# Fitting a nanobody to the helices of a Pcc1-like subunit

How can a binder cover a helical surface where nonpolar side chains lie among charged ones? Burying nonpolar surface is favorable, but a charge stripped of water needs a new partner. Our target, the Pcc1-like subunit of the KEOPS complex, poses this problem to a nanobody. All structures and binding effects here are computed, and none is measured.

Target sequence: MTEIAVEYAAGNRLRSEAETARRLIDAYLGDRPDVDRVTLSPSGESVFCVSVEGDRIWCTDTREWIDSMEAVTAARRRLSELS

Starting nanobody: QVQLQESGGGLVQAGGSLRLSCKASGILLSRYAITWYRQAPGKERELVALISFGGRTDTVDSVKGRFTISRDNVQNTVYLEMNNLKPEDTAVYYCNAANRDSFLEYWGQGTQVTVSS

Computed backbone of the complex, before any changes:
Amino acid sequence: MTEIAVEYAAGNRLRSEAETARRLIDAYLGDRPDVDRVTLSPSGESVFCVSVEGDRIWCTDTREWIDSMEAVTAARRRLSELS
Amino acid sequence: QVQLQESGGGLVQAGGSLRLSCKASGILLSRYAITWYRQAPGKERELVALISFGGRTDTVDSVKGRFTISRDNVQNTVYLEMNNLKPEDTAVYYCNAANRDSFLEYWGQGTQVTVSS
């Protein structure tokens, strides 16, 4: 039903951080019946964001420490809004 | 009150094996998402392995095939079985449990793993 994606700047060596975020989002939210899948989405933009159904609901500055739990929390809030 | 206690670390030669344990009190780990992290000196903490809220397990690519995470609900303990250890696995290993409803995280104090060549 709902897709969650980690969008990340493909040329900025953020793939490891994005995969970590994807794994944590999947661990925390991926078993919900309203979540279809949690994916990586490399981007040409200089971004690090989490999207729900293509809508960016959380973004962070890629020059700082990335707190994946903030991303998980934001995604959960959006899922609650859609139900 | 919630406590997580890691154990099972130590000094081991390359190619060796260790089993880390994370024993919990104050919570039932069967209802938590569990992660193992590690932190080497001068490096940032990194994810190693996890158990989802639904009980699914995953390991990061750098340790896949060598490390296995498991849970014993009777003993209220999560394990990290580490095989074919390499010097680059040297780190303090931390277990983390996240509450399903609040996402509040509990952390252990860590256990040192040292792999000599």
């Amino acid at each position: 039903m709902t897709e969650i994606a980690v969008e990340y700047a493909a040329g900025n060596r953020l793939r490891s951080e994005a995969e970590t975020a994807r794994r944590l989002i999947d661990a925390y939210l991926g078993d919900r019946p309203d979540v279809d899948r949690v994916t990586l989405s490399p981007s040409g933009e200089s971004v690090f964001c989490v999207s729900v159904e293509g809508d960016r609901i959380w973004c962070t500055d890629t020059r700082e420490w990335i707190d994946s739990m903030e991303a998980v929390t934001a995604a959960r809030r959006r899922l609650s809004e859609l139900s | 009150q919630v406590q997580l206690q890691e154990s099972g670390g130590g000094l081991v030669q390359a190619g060796g094996s260790l089993r880390l344990s994370c024993k919990a009190s104050g919570i039932l780990l069967s209802r938590y998402a569990i992660t193992w992290y590690r932190q080497a000196p001068g490096k940032e903490r990194e994810l190693v392995a996890l158990i989802s809220f639904g009980g699914r397990t995953d390991t990061v690519d750098s340790v896949k095939g060598r490390f296995t995470i498991s849970r014993d609900n009777v003993q209220n303990t999560v394990y990290l079985e580490m095989n074919n250890l390499k010097p680059e696995d040297t780190a303090v290993y931390y277990c983390n449990a996240a509450n399903r409803d609040s996402f509040l995280e509990y952390w252990g104090q860590g256990t040192q793993v040292t792999v000599s060549s």

Numbering runs sequentially along each chain, without an antibody scheme. Each round edits the nanobody and is compared with the best design so far.

## CDR1 and CDR2 beside the target's Ala27

Round 1 changes alanine 33, which rests against the target's Tyr28, to isoleucine. The modelled interaction is essentially unchanged, so alanine stays. Ile33 also reaches the target's Ala27, but the binder's Phe53 and Gly54 lose contacts, which may cancel the gain.

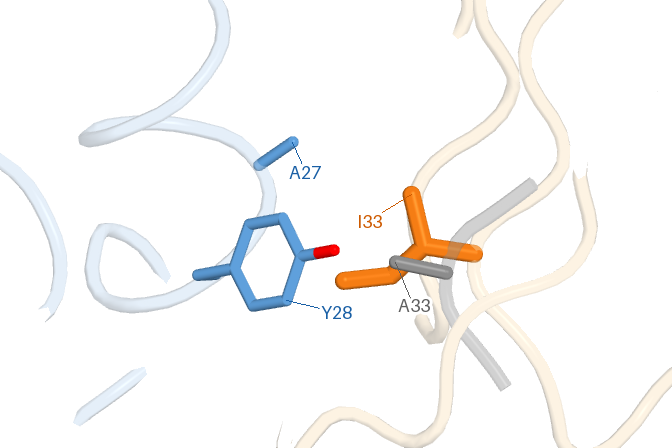
Alanine 33 to isoleucine beside the target's Ala27 and Tyr28, with the old side chain gray, the new one orange and target residues blue. Dashes in these pictures mark polar contacts in a single prediction; the text counts only contacts that most of the models share.

Round 2 changes both phenylalanine 53 and arginine 56 to lysine. Phe53 touches the target's Ala27 and Tyr28, while Arg56 forms salt bridges with its Asp26 and Asp31. The modelled interaction gets far weaker, with no reliable placement of the binder. Lysine keeps arginine's charge but lacks its broad hydrogen-bonding group, and it cannot pack like a ring. Either loss could be responsible.

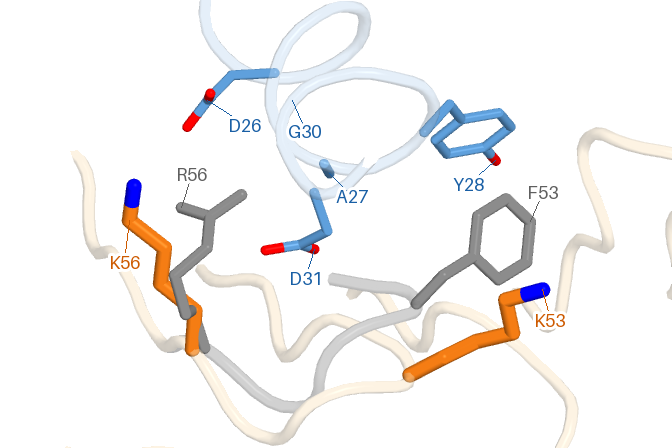
Lysines 53 and 56, overlaid on the earlier pose, near the target's Asp26, Ala27, Tyr28 and Asp31.

Round 3 combines serine 52 to asparagine, arginine 56 to leucine, serine 102 to tryptophan and phenylalanine 103 to tyrosine. On the target, Ser52 touches Ala27 and hydrogen-bonds to Asp31, Arg56 pairs with both aspartates, Ser102 grazes Arg76, and Phe103 lies against Tyr28, Met69, Val72, Thr73 and Arg76. The modelled interface deteriorates sharply, and the pose becomes uncertain. Leucine cannot form salt bridges, though the added bulk elsewhere may matter as much.

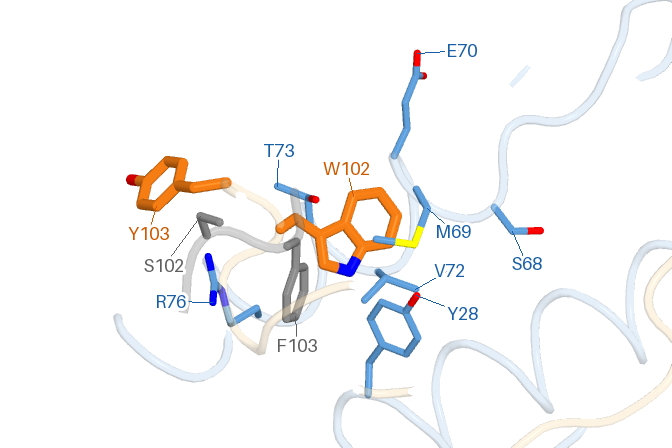
Serine 102 to tryptophan and phenylalanine 103 to tyrosine, overlaid on the earlier pose, near the target's Tyr28, Met69 and Arg76.

Round 4 changes only serine 52, the neighbor of the target's Ala27 and Asp31, to tyrosine. The modelled interaction gets much weaker, and no dependable pose emerges. A ring probably cannot fit where CDR2 runs so close to the helix.

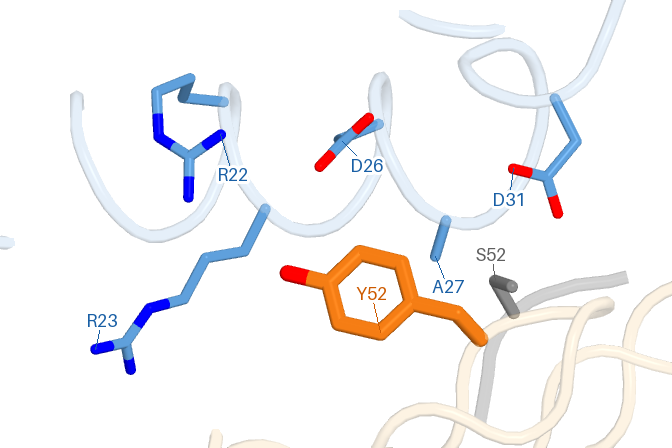
Serine 52 to tyrosine near the target's Asp26, Ala27 and Asp31.

## CDR3 and the loops around the target's Tyr28

Round 5 changes phenylalanine 103 to leucine, removing the ring that spans the target's Tyr28, Met69, Val72, Thr73 and Arg76. The modelled interface improves, and Leu103 is carried forward. It packs only against Met69 and Arg76 in this model, so extra contact is not the explanation. A smaller, flexible nonpolar group may settle more easily between the helices.

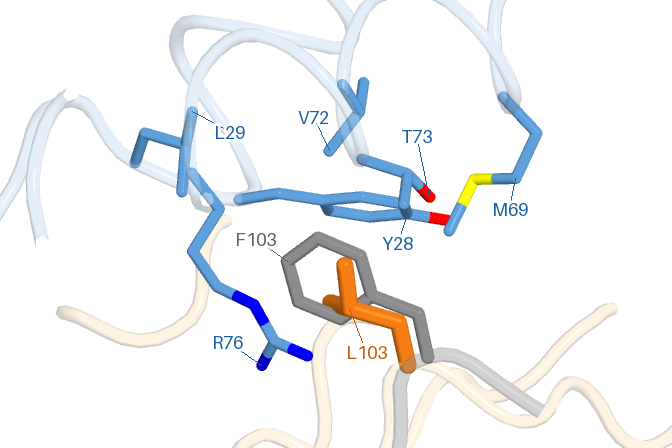
Phenylalanine 103 to leucine among the target's Tyr28, Met69, Val72, Thr73 and Arg76.

Round 6 changes alanine 33, still against the target's Tyr28, to leucine. The modelled interaction gets weaker, and the edit is dropped. Leu33 adds contact with the target's Ala27, but the binder's Ser52 lets go of Ala27 and Asp31, and its Leu50 leaves Arg23. In these surroundings, the larger side chain may nudge CDR2 away.

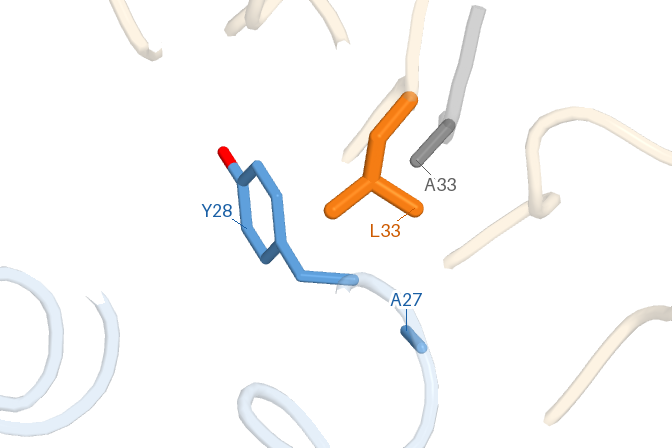
Alanine 33 to leucine beside the target's Ala27 and Tyr28.

Round 7 brings serine 52 to arginine, phenylalanine 53 to methionine, arginine 56 to lysine and glutamate 105 to serine. The three CDR2 residues cover the target from Asp26 to Asp31, while Glu105 hydrogen-bonds to its Tyr28 and touches its Met69. The modelled interface deteriorates greatly, leaving no trustworthy pose. Crowding at 52 and the loss of Arg56 would both fit earlier rounds, but neither is isolated here.

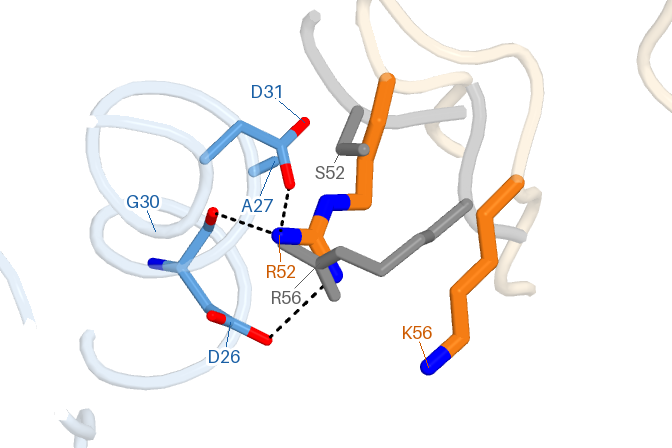
Serine 52 to arginine and arginine 56 to lysine near the target's Asp26, Ala27 and Asp31.

Round 8 changes asparagine 99 and aspartate 101 to glutamate. Asn99 has no lasting target contact, and the backbone of Asp101 hydrogen-bonds to the target's Arg76. The modelled interaction gets stronger, and both edits are kept. The contacts stay the same and do not explain the gain, although added negative charge near Arg76 could help.

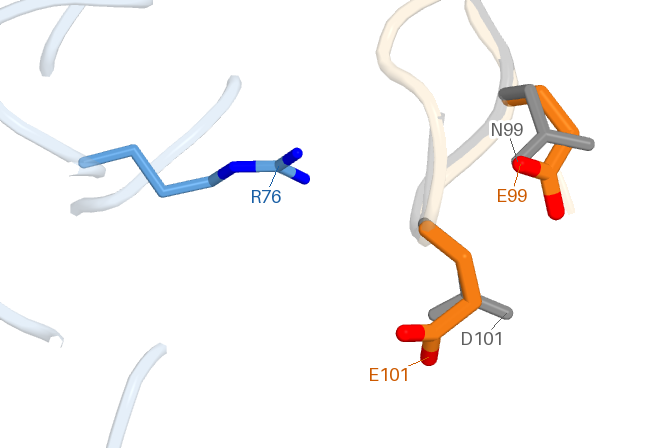
Glutamates at 99 and 101, shown with the target's Arg76.

Round 9 changes arginine 31 to isoleucine, alanine 33 to leucine, isoleucine 34 to valine and alanine 98 to glycine. Both alanines touch the target's Tyr28, while the other two residues make no steady contact. The modelled interface improves, and all four edits are carried forward. Leu33 covers the target's Ala27 and Tyr28, Gly98 barely reaches Tyr28, and Leu103 regains Val72 and Thr73, although Ser52 loses its contacts. Leu33 alone was unfavorable in round 6, so context seems to matter. Perhaps glycine makes room for it, but no single edit can take the credit.

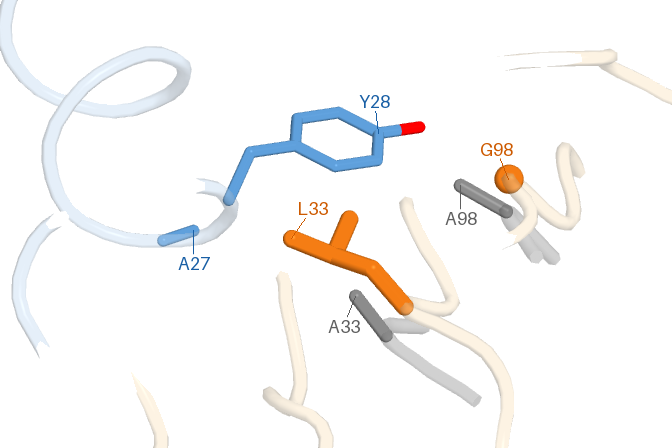
Alanine 33 to leucine and alanine 98 to glycine beside the target's Ala27 and Tyr28.

## Packing across the helices

Round 10 tries leucine 50 to lysine, glutamate 99 to phenylalanine, leucine 103 to isoleucine and glutamate 105 to tyrosine. On the target, Leu50 touches Ala27, Glu99 grazes Tyr28, Leu103 now spans the patch from Tyr28 to Arg76, and Glu105 meets Met69. The modelled interaction gets far weaker, and the binder's position is unresolved. A charge against nonpolar Ala27 is one plausible cause, and reshaped CDR3 packing is another.

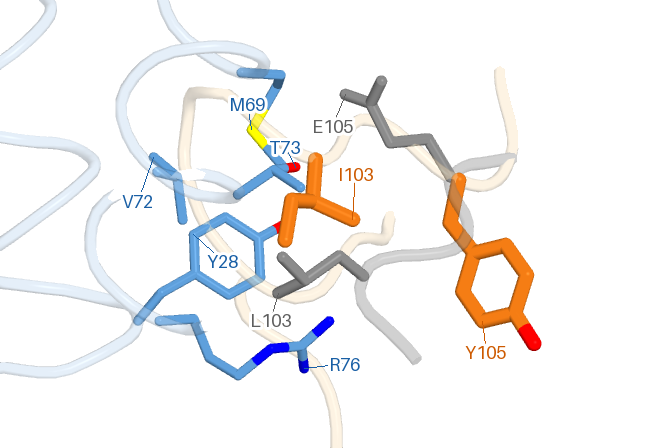
Leucine 103 to isoleucine and glutamate 105 to tyrosine, overlaid on the earlier pose, near the target's Tyr28, Met69 and Arg76.

Round 11 pairs leucine 33 to isoleucine with glutamate 99 to tryptophan. Leu33 covers the target's Ala27 and Tyr28, and Glu99 only brushes Tyr28. The modelled interface deteriorates, and neither edit stays. The new residues touch the same partners, but the binder's Phe53 leaves Tyr28. Isoleucine's branching near the backbone may disturb that ring, or the lost charge at 99 may count.

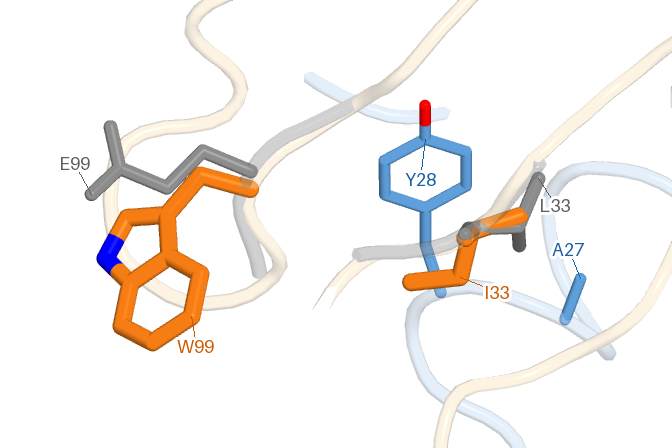
Leucine 33 to isoleucine and glutamate 99 to tryptophan beside the target's Ala27 and Tyr28.

Round 12 changes leucine 50, which lies on the target's Ala27, to isoleucine. The modelled interaction holds about level, so leucine remains. Ile50 adds contact with the target's Arg23, while the binder's Leu47 trades Leu24 for Arg23. Either isomer appears to suit this spot.

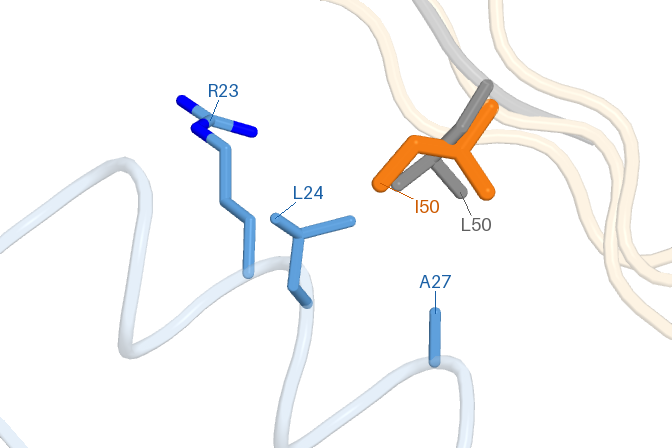
Leucine 50 to isoleucine beside the target's Arg23, Leu24 and Ala27.

Round 13 combines leucine 50 to tryptophan, arginine 100 to isoleucine, glutamate 101 to aspartate and leucine 103 to methionine. Leu50 touches the target's Ala27, Arg100 skims its Tyr28 and Arg76, the Glu101 backbone binds Arg76, and Leu103 fills its patch. The modelled interaction gets weaker, and the set is dropped. Trp50 hydrogen-bonds to the backbone of the target's Arg23, and Ile100 packs against Tyr28. However, Met103 misses Met69, Phe53 leaves Tyr28, and the binder's Asp58 approaches the target's like-charged Asp26. These costs may outweigh the gains.

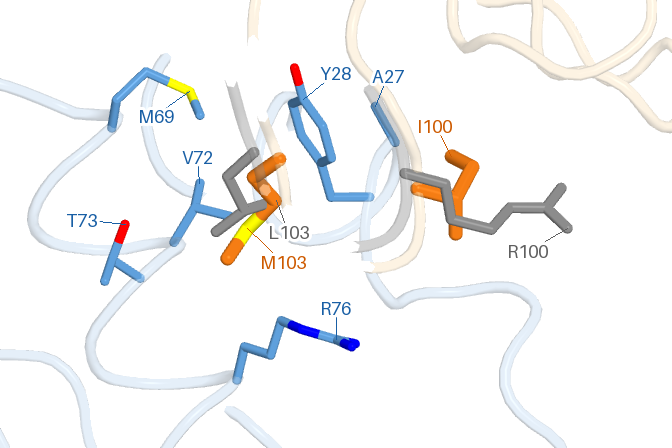
Leucine 103 to methionine and arginine 100 to isoleucine near the target's Tyr28, Met69 and Arg76.

Round 14 changes leucine 33 and glycine 98 to alanine, serine 102 to aspartate and leucine 103 to phenylalanine. Both leucines pack against the target's Tyr28 and its neighbors, while Gly98 and Ser102 only graze Tyr28 and Arg76, respectively. The modelled interface deteriorates, so none is kept. Ser52 recovers its contacts, but Ala33 misses the target's Ala27, and Phe103 gains Leu29 while losing Thr73. The result fits round 5's preference for Leu103, though the other edits may contribute.

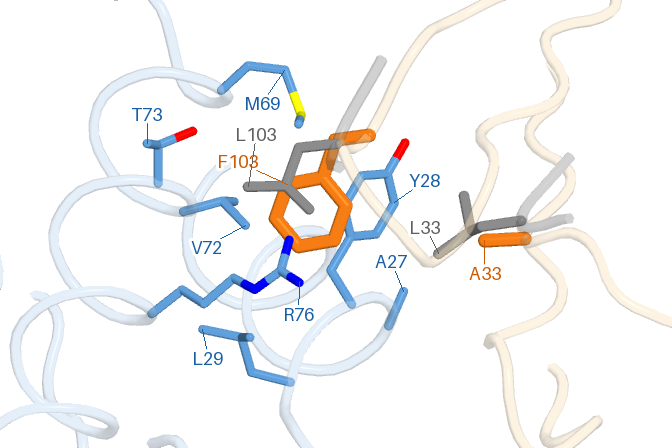
Leucine 103 to phenylalanine and leucine 33 to alanine near the target's Ala27, Tyr28, Leu29 and Met69.

## Around the target's arginines

Round 15 changes glutamate 101, whose backbone hydrogen-bonds to the target's Arg76, to tyrosine. The modelled interaction is about the same, and glutamate stays. Tyr101 keeps the bond, which needs no particular side chain. Negative charge here therefore seems dispensable.

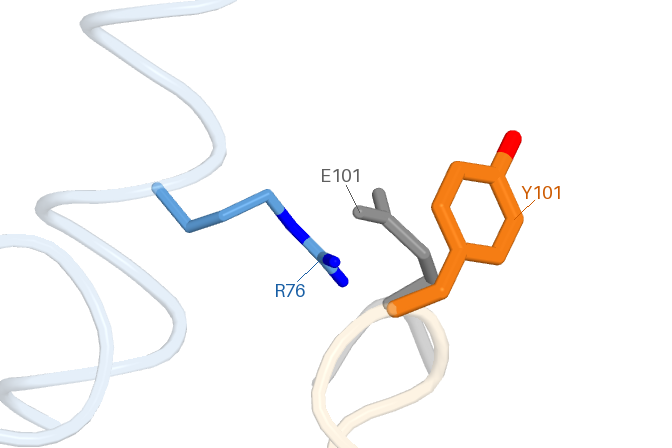
Glutamate 101 to tyrosine beside the target's Arg76.

Round 16 changes leucine 33 to phenylalanine and aspartate 58 to leucine. Leu33 covers the target's Ala27 and Tyr28, and Asp58 forms salt bridges with its Arg22 and Arg23. The modelled interface deteriorates severely, with no convincing pose. Leucine cannot replace those salt bridges, and a ring may overfill position 33. Either could account for the loss.

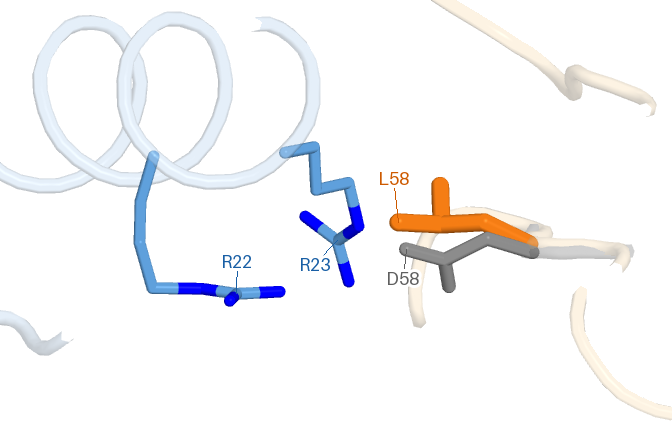
Aspartate 58 to leucine, overlaid on the earlier pose, beside the target's Arg22 and Arg23.

## What the site asks of a binder

The best design overall comes from round 9 and includes the edits of rounds 5 and 8. Its modelled interaction is far stronger than that of the starting design, and its pose is predicted with confidence.

Final nanobody: QVQLQESGGGLVQAGGSLRLSCKASGILLSIYLVTWYRQAPGKERELVALISFGGRTDTVDSVKGRFTISRDNVQNTVYLEMNNLKPEDTAVYYCNAGERESLLEYWGQGTQVTVSS

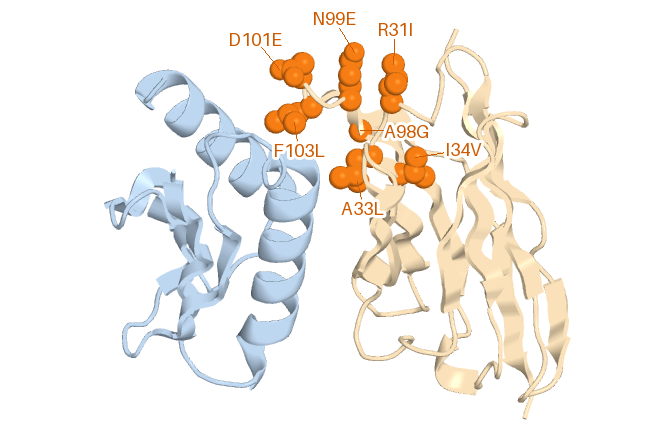
The whole final complex, with the target pale blue, the binder pale orange and side chains that differ from the start as orange spheres.

The predictions favor a nonpolar center of moderately sized side chains. The binder's Leu103 spans the target's Tyr28, Met69, Val72, Thr73 and Arg76. Leucine or isoleucine at 50 covers Ala27, and Phe53 rests on Tyr28. Leu33 covers both, but is favored only in company with Ile31, Val34 and Gly98.

Around this center, the predictions favor complementary charges: the binder's Arg56 facing Asp26 and Asp31, its Asp58 facing Arg22 and Arg23, and its Asp61 facing Arg23. Their individual worth is uncertain, since none was changed alone. Position 101 supplies a backbone bond to the target's Arg76 and tolerates quite different side chains.

The models argue against bulk at 52, against a return to phenylalanine at 103, and against enlarging 33 without regard to its neighbors. Less directly, they also argue against a charge at 50 and against giving up the salt bridges of Arg56 or Asp58.